The target is an LtfC/p132/Gp6 beta-sandwich domain-containing protein from Rhodococcus.

Target sequence: MSTNQIGLTPTECKLVLATGGDFQWTFRYDGGNYPAGSSLYFIVGEDQWDFTISGDTATIKIESAVADLVPTQTRFRLIFKETTTPTTETVIAYGTVTRVGR

Starting nanobody, numbered sequentially rather than by an antibody scheme: QVQLQESGGGLVQAGGSLRLSCAASGNTSRILIMGWYRQAPGKEREFVAGILPSGLTNYADSVKGRFTISRDNAKNTVYLQMNSLKPEDTAVYYCAVALSFGGTSFENFDYWGQGTQVTVSS

In silico complex, binder last:
């Protein structure tokens, strides 16, 4: 049993987008299903990239046609939102986009 | 710039348990993802499990429900608790770390350990 609810500091990192490549990520919730009404998403610049949550699994696929439009150094955040009372939003990670490849 | 040291491998009977550990050293302040891969003889390396500092995880379908990944952020150490082991789990297990979210989930790791052998006998 984990008690990792204490003051999580968001991780500063890069979001690496390869030109011509899709962006895909999968996360599974530790200890069971994602809470009902929760959401997981990236904010990339002014755009929101939502994970699809099903059971214990959250998946995202951003096609290269969309991902290729994101300039290097664009700011991003990864956010987990829960529908508690009041609603809880946790920034898991943040940073900037690094574009690689051609 | 990141060095990884695995431990905890060995020989175990089917149905048994093992706990792998992997300690990261060097330039560890930017480690985002810690995880495990395995490679059986004659097979390609396959993803086993990965974990973020927040506790977000992913598991391969073949190990879900039997293996649990965990992480001690203060020690820069990742663990793999392997229960209900089967002969099919026999492989060299590699620790890996990633510094970024890249293209395809849990496939773009920047640093790798040397591996630890796990052998599951009938």
């Amino acid at each position: 049993m984990s008690t990792n609810q204490i003051g999580l500091t968001p991780t500063e990192c890069k979001l690496v987008l390869a030109t011509g490549g899709d962006f895909q990520w999968t996360f599974r919730y530790d200890g069971g299903n994602y809470p009902a009404g929760s959401s997981l998403y990236f904010i990339v610049g002014e755009d929101q990239w939502d994970f699809t949550i099903s059971g214990d699994t959250a998946t995202i696929k951003i096609e290269s046609a969309v991902a290729d439009l994101v300039p290097t150094q664009t700011r991003f955040r990864l956010i987990f939102k829960e529908t508690t009372t009041p609603t809880t939003e946790t920034v898991i990670a943040y940073g900037t986009v690094t574009r690689v490849g051609r | 710039q990141v060095q990884l040291q695995e431990s905890g491998g060995g020989l175990v009977q089917a149905g048994g348990s093992l706990r792998l550990s992997c300690a990261a050293s060097g330039n560890t302040s930017r480690i985002l993802i810690m995880g495990w891969y395995r490679q059986a003889p004659g097979k390609e390396r396959e993803f086993v499990a990965g974990i973020l500092p927040s506790g977000l995880t992913n598991y391969a379908d073949s190990v879900k429900g039997r293996f649990t990944i965990s992480r001690d952020n203060a020690k820069n150490t990742v663990y793999l608790q392997m229960n209900s082991l089967k002969p099919e789990d026999t492989a060299v297990y590699y620790c890996a770390v990633a510094l970024s979210f890249g293209g395809t989930s849990f496939e773009n790791f920047d640093y790798w350990g040397q591996g630890t052998q796990v052998t599951v006998s009938s």

All structures and changes in binding described here are computed predictions, not measurements.

## Variant 1: Leu52 to Lys

Leu52 lies in the binder's CDR2 loop. The starting design has no reliably modeled position on the target, so this residue's contacts are unknown.

Leu52 to Lys is a probable impairment of binding. The variant cannot be placed reliably either, which leaves the result without a structural explanation. The starting design remains the current lead.

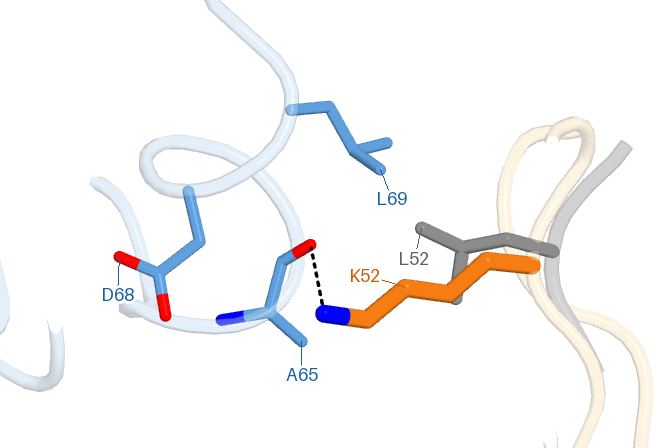
Leu52 to Lys, with the old binder laid onto the new pose, showing the old side chain in gray, the new one in orange and target Ala65, Asp68 and Leu69 in blue. Throughout, dashed lines are the polar contacts of just the one model drawn; the text counts only contacts that most of the models share.

## Variant 2: Phe101 to Leu and Ser105 to Arg

Both binder positions lie in CDR3, with no known contacts. One substitution replaces a ring with a smaller aliphatic group, and the other adds length and positive charge.

The model suggests that the pair loosens binding relative to the current lead. The pose stays uncertain, and neither substitution can be singled out. Both are dropped.

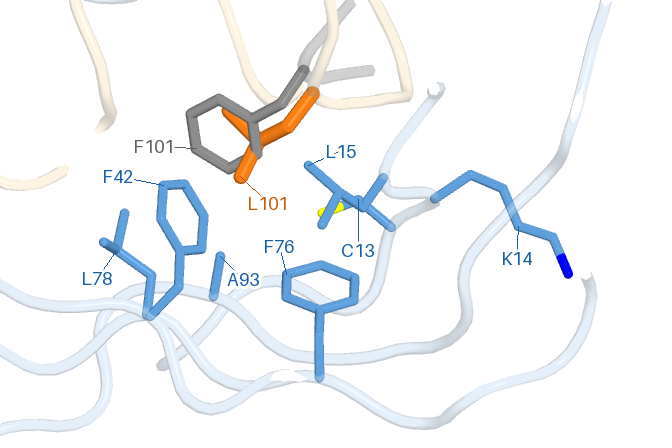
Phe101 to Leu, with target Cys13, Lys14, Leu15, Phe42, Phe76, Leu78 and Ala93.

## Variant 3: Leu32 to Phe and Ser105 to Met

These substitutions add hydrophobic bulk to the binder's CDR1 and CDR3, again at positions with no established contacts.

They leave the nanobody a weaker predicted binder. With no dependable pose to show why, both are discarded.

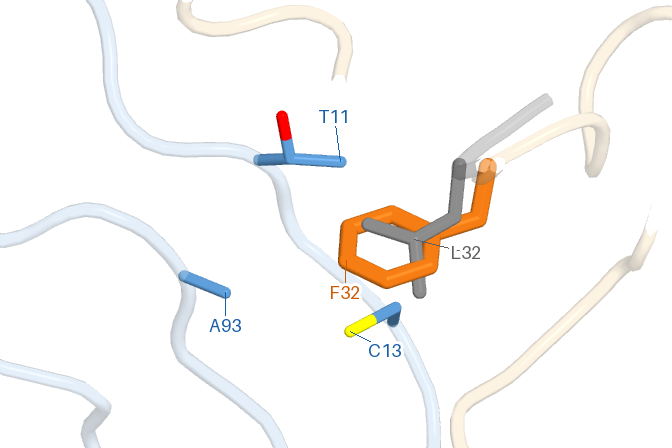
Leu32 to Phe, with target Thr11, Cys13 and Ala93.

## Variant 4: Ser105 to Gly

This substitution removes the side chain of binder Ser105, whose partners are still unknown.

If the binder takes on Gly105, its engagement with the target will likely be enhanced. A credible pose now emerges, with a main-chain hydrogen bond between Gly105 and target Gln24, in a beta strand. Glycine needs little room and allows backbone angles that other residues disfavor, which may let CDR3 approach the strand closely. This variant becomes the current lead.

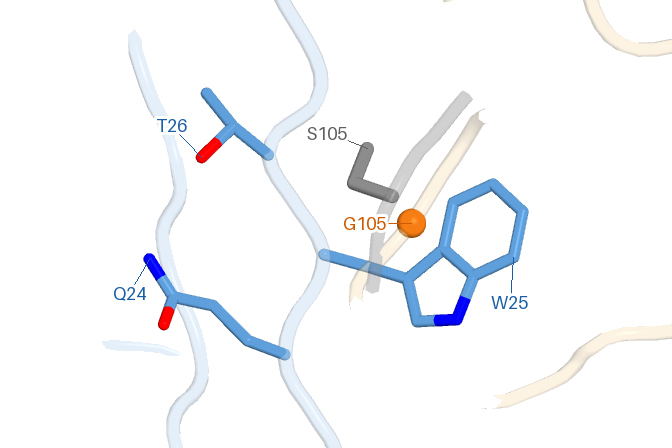
Ser105 to Gly, with target Gln24, Trp25 and Thr26.

## Variant 5: Ser54 to Val and Phe101 to Trp

In the current lead, CDR2's Ser54 touches target Ile92. Binder Phe101 nestles among target Cys13, Phe23, Trp25, Phe27, Phe42, Phe76, Leu78 and Ala93, while its backbone hydrogen-bonds to that of target Lys14 and Val16.

This variant is predicted to bind far more weakly than the current lead, and its pose is no longer reliable. Tryptophan may be too large for the hydrophobic pocket around Phe101, although Val54 could also contribute. Neither substitution is kept.

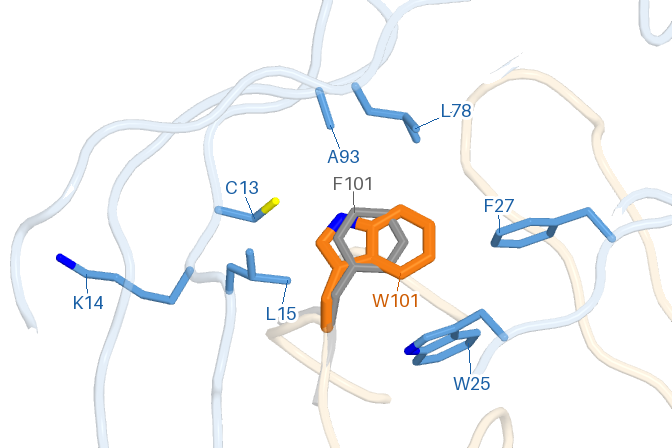
Phe101 to Trp, with target Cys13, Lys14, Leu15, Trp25, Phe27, Leu78 and Ala93.

## Variant 6: Arg30 to Phe and Gly102 to Leu

Binder Arg30, in CDR1, lies against target Glu12 and forms a salt bridge with it. Gly102, in CDR3, only grazes target Val16, Phe23 and Trp25.

Predicted binding moves in neither direction to any clear degree. Phe30 still touches Glu12 but cannot pair with its charge, Leu102 rests on Val16, and binder Phe106 picks up target Phe27. The added hydrophobic contact may offset the lost salt bridge, or both may matter little. The current lead stands.

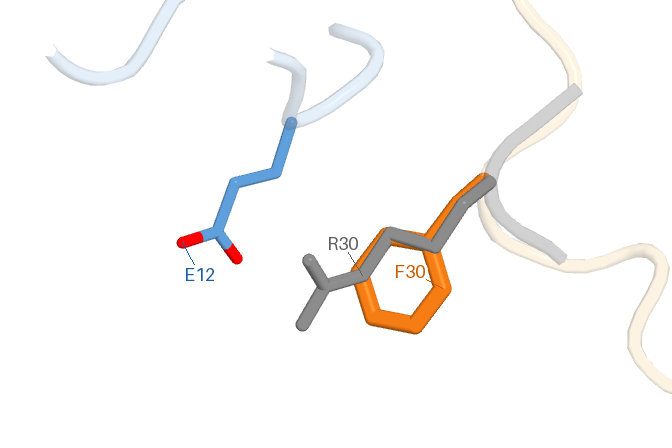
Arg30 to Phe, with target Glu12.

## Variant 7: Thr57 to Glu

Binder Thr57, in CDR2, makes a main-chain hydrogen bond with target Arg28.

Thr57 to Glu is a probable wash for binding. The bond survives, as it needs no particular side chain. Glu57 sits near the like charge of target Asp30, and binder Phe106 again reaches target Phe27, but any effects seem small or cancel out. Thr57 stays.

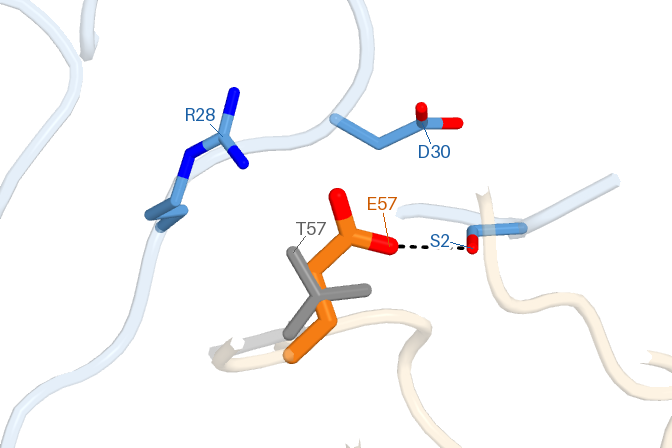
Thr57 to Glu, with target Ser2, Arg28 and Asp30.

## Variant 8: Asn58 to Asp and Ser100 to Gln

CDR2's Asn58 rests against target Thr26 and hydrogen-bonds to its backbone. CDR3's Ser100 touches target Lys14.

The modeled complex suggests that the pair greatly tightens binding. Asp58 gives up the hydrogen bond but stays against Thr26 and forms a salt bridge with target Arg28. The longer Gln100 spans target Lys14 and Val16. Elsewhere, binder Arg30 loses its packing against target Glu12, and binder Phe106 meets target Phe27, as it also did in variants that brought no gain.

The new charge pairing and the wider strand coverage are both plausible causes, and this variant cannot separate them. Both substitutions join Gly105 in the current lead.

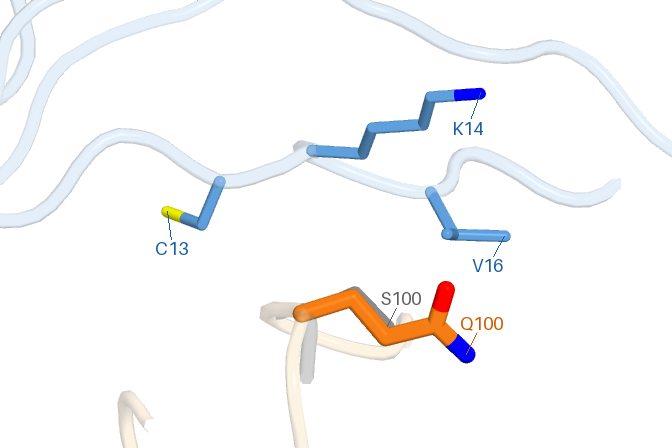
Ser100 to Gln, with target Cys13, Lys14 and Val16.

## Variant 9: Gly105 to Phe and Phe106 to Lys

Binder Gly105 holds the main-chain bond to target Gln24, and its neighbor Phe106 lies against target Trp25 and Phe27.

These substitutions leave a much weaker binder in the model. Phe105 touches Trp25 but loses the Gln24 bond, and Lys106 finds no stable partner. New contacts from binder Thr57 to target Arg28 and from binder Asn108 to Trp25 do not compensate. Crowding at 105 and a charge in place of the ring at 106 could each be costly. Both are dropped.

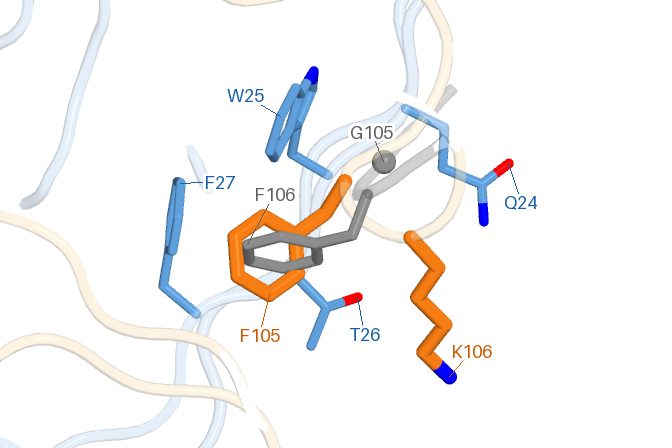
Gly105 to Phe and Phe106 to Lys, with target Gln24, Trp25, Thr26 and Phe27.

## Variant 10: Leu32 to Phe and Phe101 to Leu

Binder Leu32 contacts target Thr11 and Cys13, while Phe101 occupies the hydrophobic pocket.

With these substitutions, engagement with the target will likely be impaired. Phe32 extends to target Ala93. Leu101 keeps the backbone bonds and touches target Leu15, Trp25 and Phe42, but loses Cys13, Phe27, Phe76, Leu78 and Ala93. Binder Pro53 gains target Thr11, and binder Gly103 bonds to the backbone of target Val16. An underfilled pocket may outweigh these additions, though Phe32 could share the blame. The current lead is unchanged.

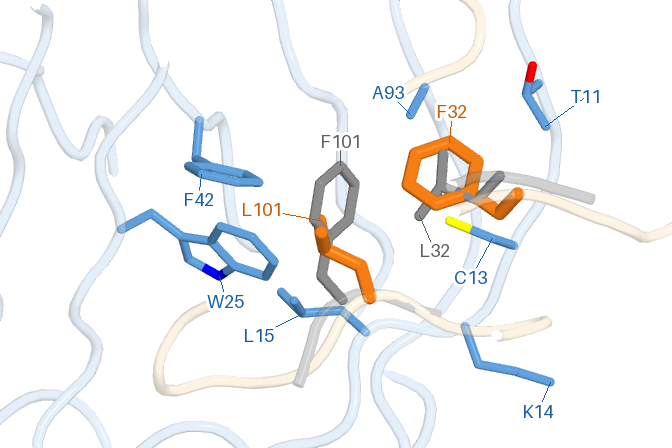
Phe101 to Leu and Leu32 to Phe, with target Thr11, Cys13, Lys14, Leu15, Trp25, Phe42 and Ala93.

## Variant 11: Asp58 to Trp and Leu99 to Asp

Binder Asp58 touches target Thr26 and pairs with Arg28. Leu99, in CDR3, just brushes target Cys13 and Lys14.

The variant is expected to bind far more weakly than the current lead, and no trustworthy pose remains. Tryptophan cannot form the salt bridge, and a charge at 99 might disturb CDR3, but neither idea can be checked against contacts. Both substitutions are discarded.

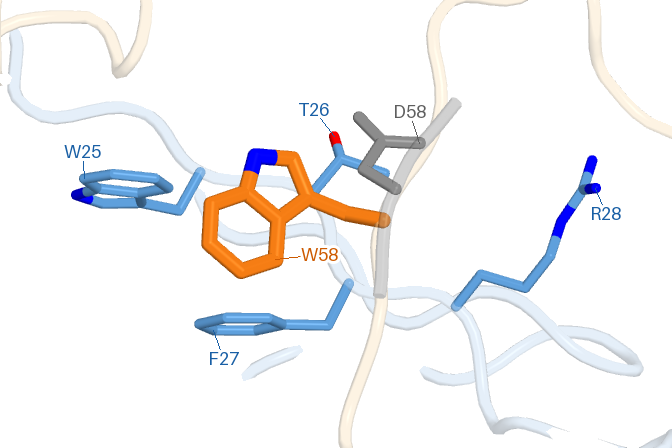
Asp58 to Trp, with target Trp25, Thr26, Phe27 and Arg28.

## Variant 12: Thr57 to Ala and Gly102 to Phe

Both binder residues act through their backbones in the current lead, with Thr57 hydrogen-bonding to target Arg28 and Gly102 to target Trp25.

The predicted direction for binding is upward. Ala57 preserves the Arg28 bond. Phe102 trades the Trp25 bond for contact with target Val16 and Val100, and binder Thr104 settles against target Gln24. The ring may help by covering a hydrophobic patch that Leu102 only partly reached in variant 6, although its effect cannot be separated from that of Ala57. Both substitutions enter the current lead.

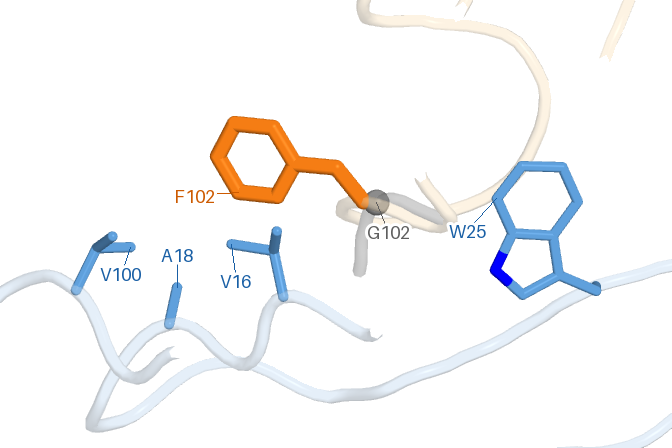
Gly102 to Phe, with target Val16, Ala18, Trp25 and Val100.

## Variant 13: Phe106 to Leu

Binder Phe106 sits against the rings of target Trp25 and Phe27.

Phe106 to Leu is a probable impairment of binding. Leucine keeps Trp25 but no longer reaches Phe27. Since this is the only substitution, it suggests that hydrophobicity alone is not enough here and that the broader aromatic ring fits better. Phe106 stays.

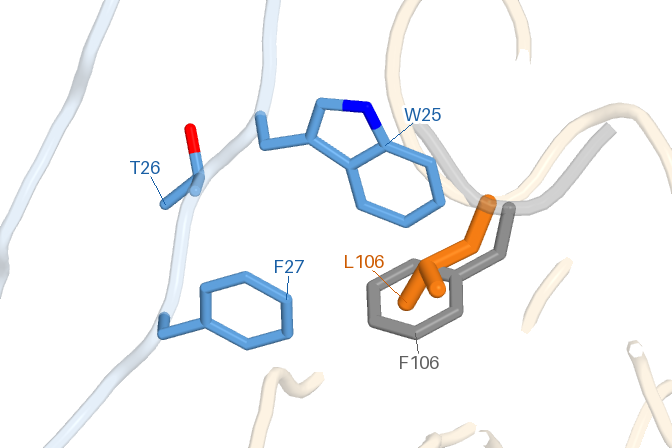
Phe106 to Leu, with target Trp25, Thr26 and Phe27.

## Variant 14: Phe101 to Met and Gly105 to Leu

Binder Phe101 fills the pocket, and Gly105 bonds to the main chain of target Gln24.

The modeled complex suggests that this pair greatly loosens binding. Met101 keeps its backbone bonds and gains target Leu15, but loses Phe23, Phe27, Phe76 and Leu78. Leu105 touches target Trp25 and forfeits the Gln24 bond. Binder Leu56 shifts from target Tyr29 and Tyr34 to Ile92, and Phe102 leaves target Val100.

Binder Phe102 and Gly103 gain backbone bonds, so the interface appears to rearrange, perhaps in response to poorer pocket filling, bulk at 105 or both. Neither substitution is kept.

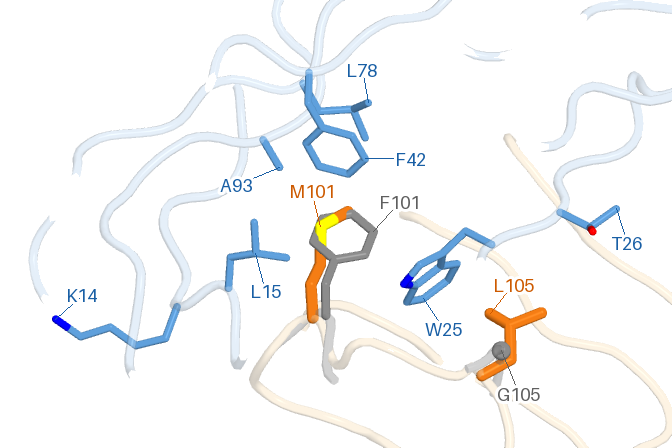
Phe101 to Met and Gly105 to Leu, with target Lys14, Leu15, Trp25, Thr26, Phe42, Leu78 and Ala93.

## Variant 15: Ala57 to Thr and Phe101 to Leu

The first substitution restores the binder's original residue at the position that bonds to target Arg28. The second shrinks the side chain in the pocket.

Together they leave the nanobody a weaker predicted binder. Thr57 keeps the Arg28 bond, while Leu101 gains target Leu15 but loses Phe23, Phe27 and Leu78. Binder Phe102 and Gly103 again gain backbone bonds, but Phe102 leaves target Val100 and Thr104 leaves target Gln24. Poorer pocket filling would fit the earlier Leu101 variants, although position 101 is never changed alone. The current lead stands.

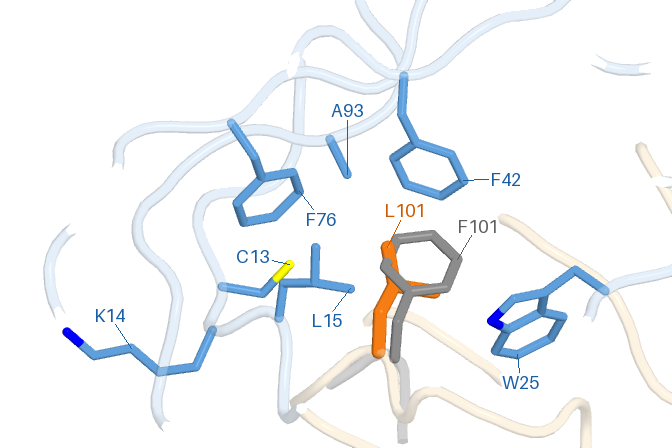
Phe101 to Leu, with target Cys13, Lys14, Leu15, Trp25, Phe42, Phe76 and Ala93.

## Variant 16: Gly105 to Pro

This substitution puts a rigid residue where binder Gly105 hydrogen-bonds to the backbone of target Gln24.

If the binder takes on Pro105, its engagement will likely be severely impaired. Proline touches target Gln24 and Trp25, but the hydrogen bond disappears. Binder Phe101 trades target Phe76 for Leu15, Phe102 and Thr104 lose their Val100 and Gln24 contacts, and new backbone bonds from Phe102 and Gly103 do not make up the loss. Proline has no amide hydrogen to donate and restricts the backbone, which probably prevents the close fit that glycine allows. Gly105 stays.

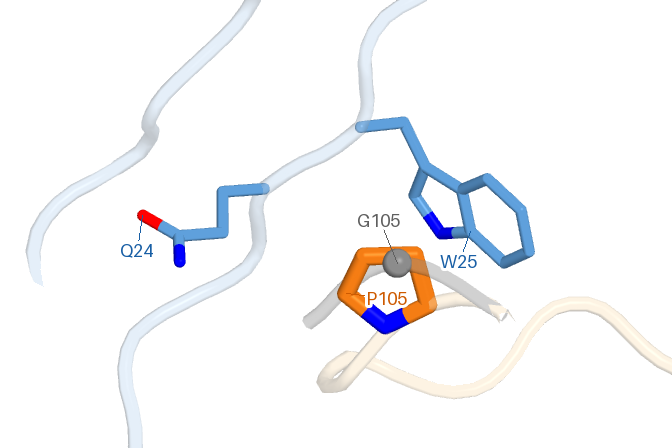
Gly105 to Pro, with target Gln24 and Trp25.

## What this target wants from a binder

The best design overall is variant 12, carrying Thr57 to Ala, Asn58 to Asp, Ser100 to Gln, Gly102 to Phe and Ser105 to Gly. It is predicted to bind far better than the starting design, with moderate confidence in the modeled interface.

Final sequence: QVQLQESGGGLVQAGGSLRLSCAASGNTSRILIMGWYRQAPGKEREFVAGILPSGLADYADSVKGRFTISRDNAKNTVYLQMNSLKPEDTAVYYCAVALQFFGTGFENFDYWGQGTQVTVSS

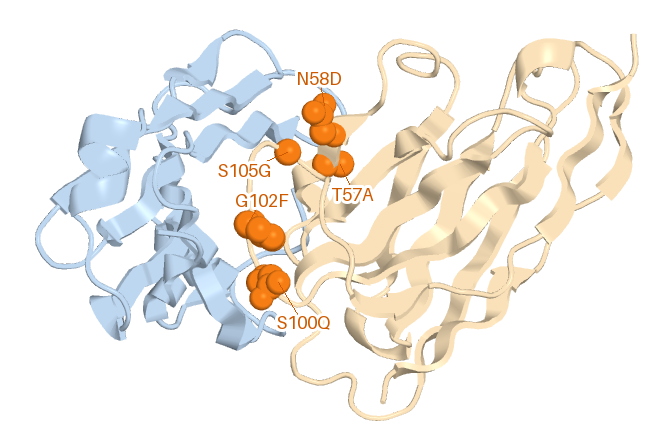
The whole final complex, with the target in pale blue, the binder in pale orange and the side chains that differ from the start as orange spheres.

The predictions favor a CDR3 that combines aromatic side chains with main-chain bonds to the target's strands. Binder Phe101 fills the hydrophobic pocket, Phe106 covers target Trp25 and Phe27, and Gly105 bonds to target Gln24. The single substitutions support glycine at 105 and phenylalanine at 106 most directly.

Paired substitutions also favor binder Phe102 over target Val16 and Val100, Gln100 along target Lys14 and Val16, and an acidic residue at 58 facing target Arg28. Position 57 keeps its backbone bond with every side chain tried. Around this core, binder Leu32, Ile33, Leu52 and Leu56 add hydrophobic contact, and Arg30 pairs with target Glu12.

The predictions argue against proline or bulk at 105, a smaller or charged residue at 106 and, with less certainty about the cause, replacing Phe101 or Asp58. Extra hydrogen bonds elsewhere do not appear to rescue a design that gives up these central contacts.